The surface that the binder covers on the cupin-superfamily mannose-6-phosphate isomerase of Thiohalomonas denitrificans is formed by short stretches of β-strand and their neighbouring loops, and mixes hydrophobic, polar and acidic side chains. The binder is a 117-residue nanobody. All structures and binding effects described here are computed predictions, not experimental observations.

Target sequence: MRTYTIMPENGFHVLGKSDRSEAATMVLEAGETTGGADNRHSGSDQWLYVLQGSGEATVGDASVGLTPGMLLLIEAGETHQVSASPDGPLQTLNFYAPPAY

Starting nanobody: QVQLVESGGGLVQSGDSLRLSCTASGRTNSIVIVGWYRQAPGKRRELVADIYSDGSTDYADSVKGRFTISRDNTKDTVYLQMNSLKPEDTAVYYCNAEDGFSEEDYWGKGTQVTVSS

Residues are numbered sequentially along each chain, without an antibody numbering scheme. Replacements are always in the binder, and each design is built on and compared with the reference, the best design so far.

## Design 1: S30Q+G100R

Binder S30, in CDR1, grazes target F12, while G100, in CDR3, hydrogen-bonds through its backbone to target Y101. The predicted outcome of S30Q+G100R is a large loss of binding. The variant cannot be placed reliably on the target. Arginine may not fit where glycine sits, but the two replacements cannot be separated.

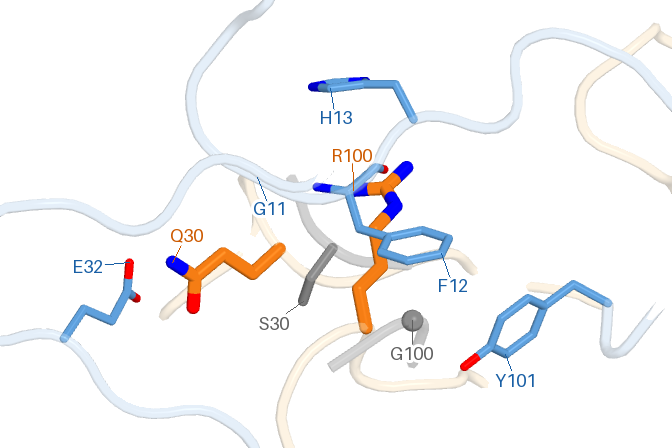
S30Q+G100R laid onto the reference pose near target F12, E32 and Y101, with old side chains gray, new ones orange and target residues blue. Here and below, any dashes link polar atoms that lie close in one sampled model; a bond that most other predictions lack is treated as absent in the text.

## Design 2: N29A+F101L

Binder N29, in CDR1, lies against target G11 and hydrogen-bonds to the backbone of N10 and F12. Binder F101, in CDR3, rests on a hydrophobic patch of target G11, F12, M26 and L28, and its backbone bonds to G35 and N39. The pair is predicted to weaken the interaction. Alanine only brushes the target, and leucine loses the F12 contact and both backbone bonds. Binder S30 and S53 gain contacts, apparently too little to compensate.

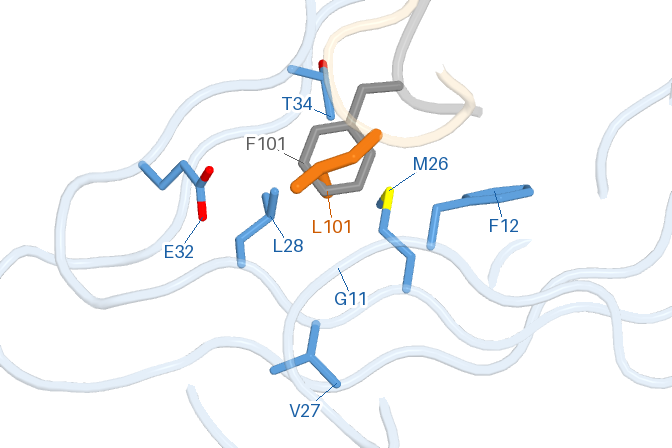
F101L beside target G11, F12, M26 and L28.

## Design 3: I33V

Binder I33, in CDR1, leans on target Y101. The expectation is that I33V leaves binding about unchanged. The shorter valine makes no lasting contact, which suggests that this packing contributes little. Isoleucine stays.

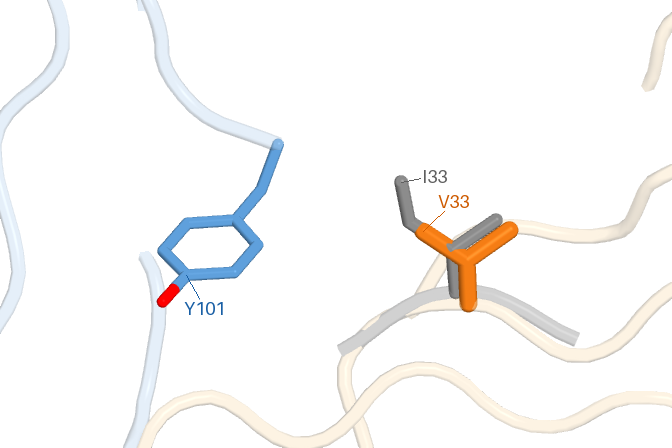
I33V beside target Y101.

## Design 4: D99S

Binder D99, in CDR3, makes only glancing contact with target Y101. In this model, D99S leaves the binder far better at binding, and it becomes the reference. Serine touches the target just as lightly, so local contacts do not explain the gain. Elsewhere, binder R27 adds hydrogen bonds to target N10 and the V27 backbone and packs against E29, while binder F101 loses its bond to target N39. Removing a negative charge may suit this partly acidic surface, or may let the loops settle differently.

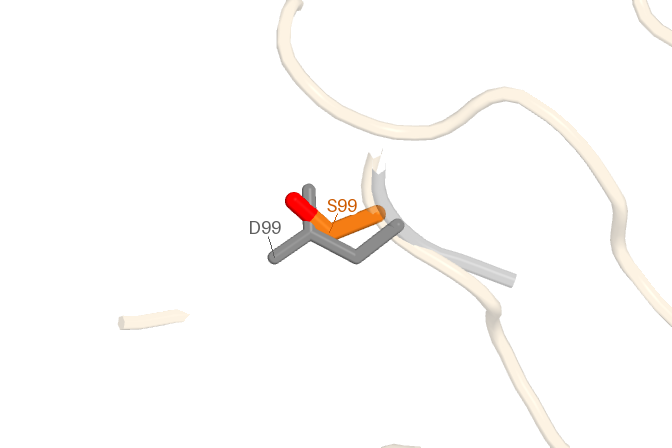
D99S, with no target residue near enough to be drawn.

## Design 5: R27S

Besides those new contacts, binder R27, in CDR1, packs against target E32 and forms a salt bridge with it. For R27S, predicted binding is sharply down. Serine holds no steady contact, probably because it has neither the reach nor the positive charge to engage the target's glutamates.

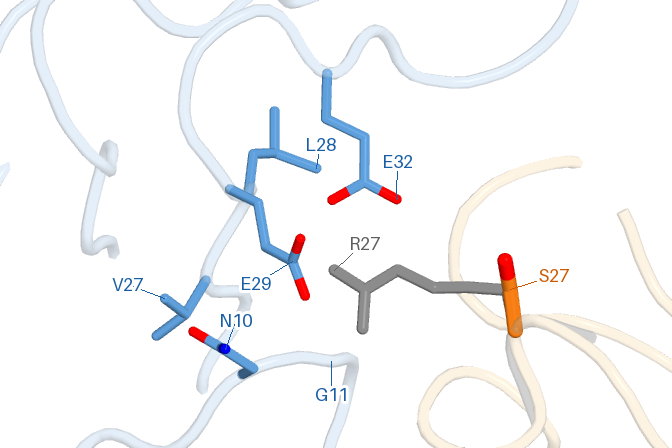
R27S near target N10, V27, E29 and E32.

## Design 6: S53Q

Binder S53, in CDR2, just reaches target V14. The computed outcome of S53Q is an improvement in binding, and it is carried forward. Glutamine hydrogen-bonds to the backbone of target F12 and V14. Its longer side chain appears to bring an amide, which can both donate and accept, within range of that strand.

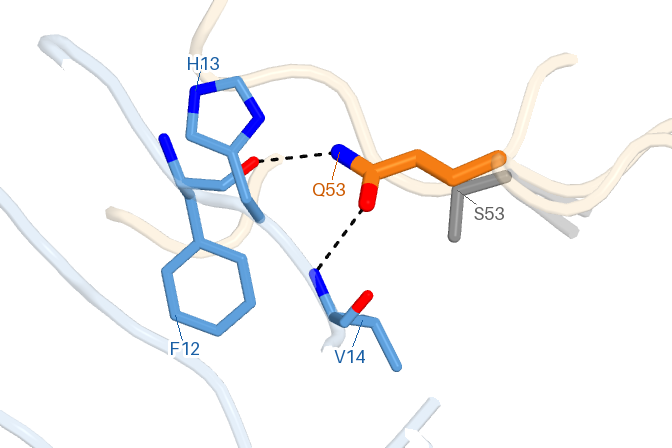
S53Q beside target F12, H13 and V14.

## Design 7: F101Y+E103N

In the current reference, binder F101 covers the hydrophobic patch along with target E32 and T34, and binder E103, also in CDR3, rests against target R40. F101Y+E103N is predicted to weaken the interaction. Tyrosine adds hydrogen bonds to the backbone of target G11 and V27, and asparagine bonds to D38 and N39, but packing on R40 and E32 is lost. The extra polar contacts evidently do not offset the cost, whichever replacement incurs it.

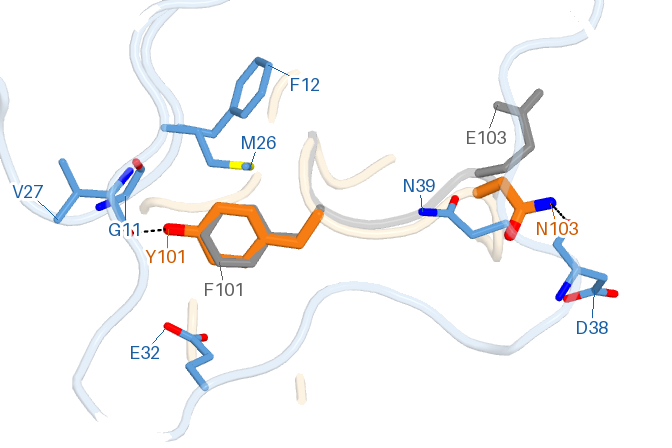
F101Y+E103N with target F12, M26, V27, D38 and N39.

## Design 8: E98I

Binder E98, in CDR3, has no persistent contact with the target. E98I is expected to leave binding essentially as it is. Isoleucine reaches target Y101, but packing there again seems to count for little, and the reference is kept.

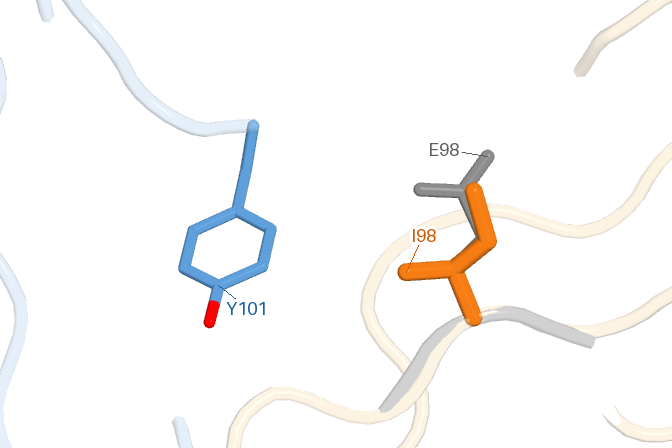
E98I beside target Y101.

## Design 9: F101Y

Here binder F101, seated on the hydrophobic patch and bonded backbone to backbone with target G35, is replaced alone. In the model, F101Y leaves the binder worse at binding. Tyrosine again bonds to the backbone of target G11 and V27, but no longer packs against E32 or T34. Burying a hydroxyl may cost more in lost hydration than those bonds repay, which could also account for design 7.

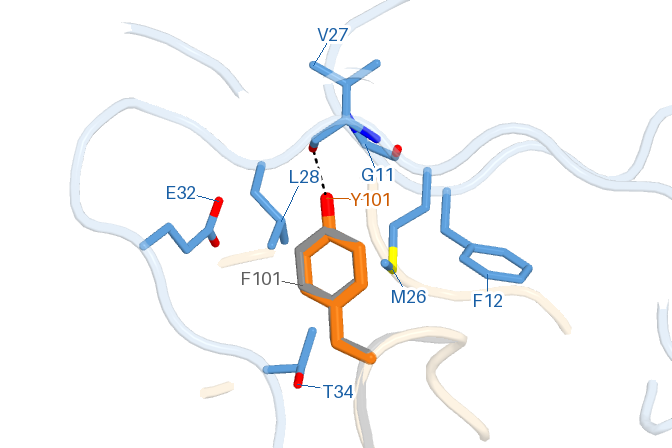
F101Y among target G11, F12, M26, V27 and L28.

## Design 10: Q53S+S102T

Binder Q53 bonds to the backbone of target F12 and V14, and S102, in CDR3, skims target G35. With Q53S+S102T, predicted binding is down. Serine gives up those bonds, threonine adds only a faint contact with target N39, and binder R27 and F101 each lose some packing. Since this reverses design 6, the missing glutamine is the likely cause, although threonine may contribute.

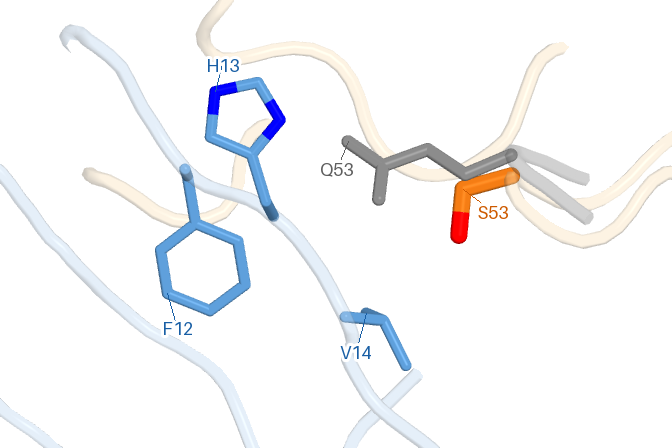
Q53S beside target F12, H13 and V14.

## Design 11: V32L+F101I

Binder V32, in CDR1, sits against target F12 and Y101, while binder F101 occupies the hydrophobic patch. The modelled outcome of V32L+F101I is a loss of binding. Leucine keeps valine's partners, isoleucine keeps all of phenylalanine's except target E32, and binder R27 gains a salt bridge to target E29. These contacts do not explain the loss, though leucine may crowd a space suited to valine.

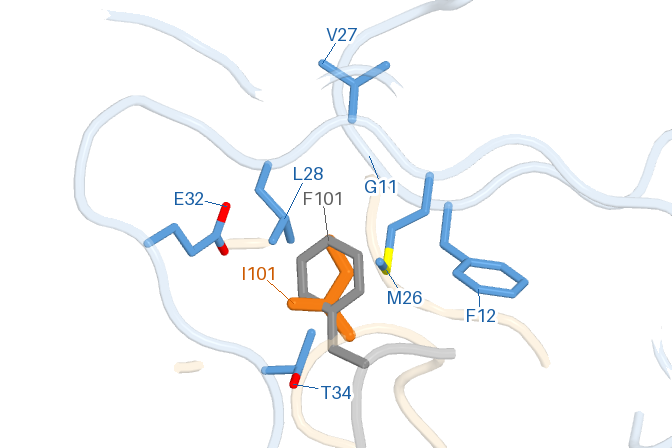
F101I among target F12, M26, L28 and T34.

## Design 12: G100L+F101I

Binder G100 lies lightly against target F12, M26 and Y101, next to binder F101 on the patch. G100L+F101I is predicted to weaken the interaction severely, and no credible complex emerges. Both designs that replace G100 end this way, suggesting that the position lacks room for a large side chain or needs glycine's backbone freedom. Neither tests it alone.

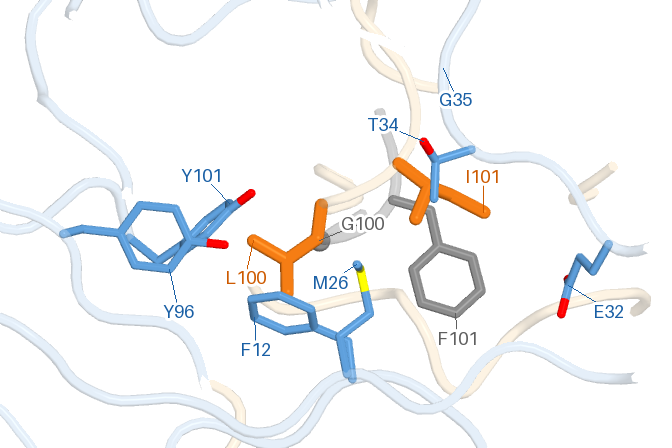
G100L+F101I laid onto the reference pose near target F12, M26, Y96 and Y101.

## Design 13: N29Y

Binder N29 lies against target G11 and bonds to the backbone of N10 and F12. The expectation is that N29Y weakens binding. Tyrosine keeps the G11 and F12 contacts and adds a hydrogen bond to target E32, but loses the one to N10. Binder R27 also leaves target N10, V27 and E29, bonding to the T33 backbone instead. The ring probably displaces the arginine and, like alanine, cannot reproduce asparagine's bond.

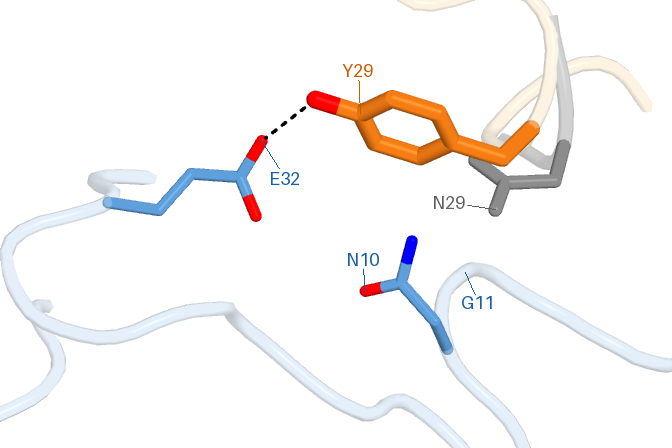
N29Y beside target N10, G11 and E32.

## Design 14: V32F

Binder V32 is in contact with target F12 and Y101. In this model, V32F leaves the binder far worse at binding, with no dependable placement on the target. A phenyl ring is probably too bulky beside these aromatic residues, consistent with the milder loss when leucine is present in design 11.

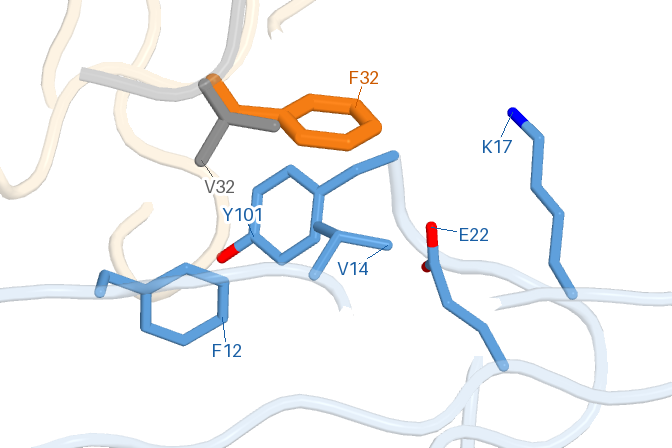
V32F laid onto the reference pose near target F12, V14, K17 and Y101.

## Design 15: E98I+F101I

Binder E98 makes no stable contact, whereas binder F101 spans the patch and target E32 and T34. With E98I+F101I, predicted binding is up, and both replacements enter the reference. Binder I98 only grazes target Y101. Binder I101 retains the patch, T34 and the G35 backbone bond, and binder R27 trades packing on target E32 for an added salt bridge to E29.

Since E98I alone is neutral, the gain may come from F101I or from the combination. The result also points to V32L and G100L as the likelier liabilities in designs 11 and 12.

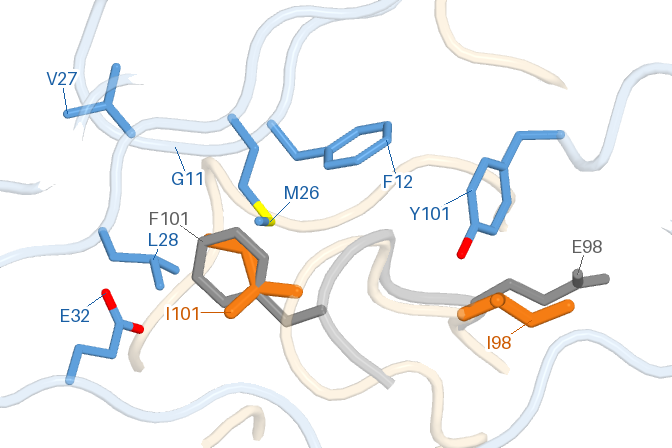
E98I+F101I with target F12, M26, L28 and Y101.

## Design 16: R27H+Q53H

Binder R27 forms salt bridges with target E29 and E32 and bonds to N10 and V27, while binder Q53 bonds to the backbone of target F12 and V14. The predicted outcome of R27H+Q53H is a large loss. Binder H27 makes no sustained contact, and H53 merely rests against target V14. Histidine, shorter and mostly uncharged, seems unable to fill either role, though the share of each replacement is unknown.

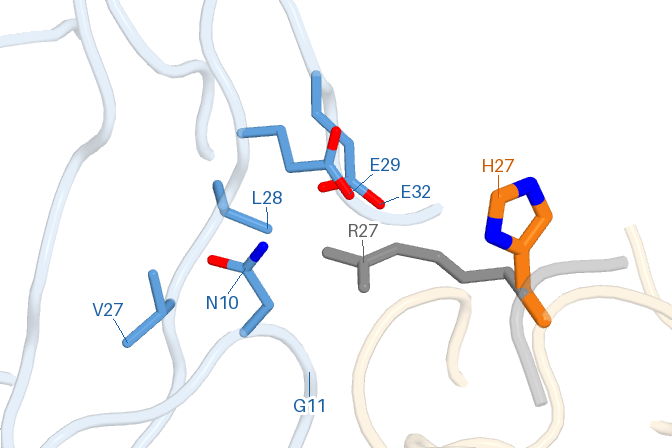
R27H near target N10, V27, E29 and E32.

## What the target favors

The best design overall is design 15, which carries S53Q+E98I+D99S+F101I. It has a confidently modelled interface and is predicted to bind far better than the starting nanobody.

Final nanobody: QVQLVESGGGLVQSGDSLRLSCTASGRTNSIVIVGWYRQAPGKRRELVADIYQDGSTDYADSVKGRFTISRDNTKDTVYLQMNSLKPEDTAVYYCNAISGISEEDYWGKGTQVTVSS

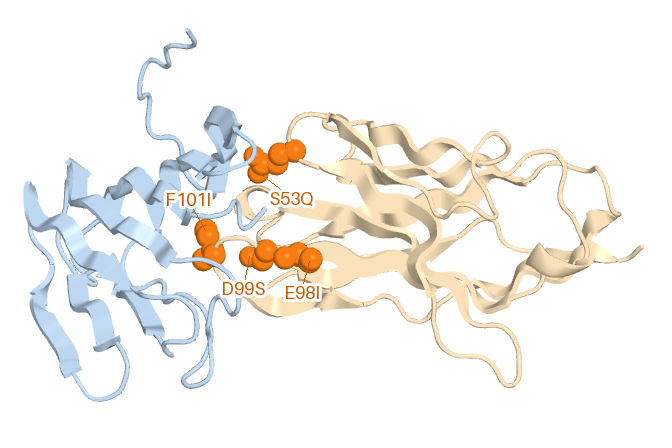
The whole final complex, with the target pale blue, the binder pale orange and side chains that differ from the start as orange spheres.

The predictions favor a long, positive side chain at binder position 27, where arginine engages target E29 and E32. They favor amides that reach the target backbone: asparagine at 29 for N10, and glutamine at 53 for F12 and V14. Position 101 suits a nonpolar side chain over target G11, F12, M26 and L28, either phenylalanine or, alongside binder I98, isoleucine. Serine is strongly preferred to aspartate at 99, for reasons that remain uncertain.

Binder E103 bonds to target N39, H41 and H80 in the final model, but is never replaced alone. Packing from positions 33 and 98 onto target Y101 appears to matter little. The predictions argue against side chains larger than valine at 32, bulky substitutes for glycine at 100, tyrosine at 29 or 101, and the loss of arginine at 27.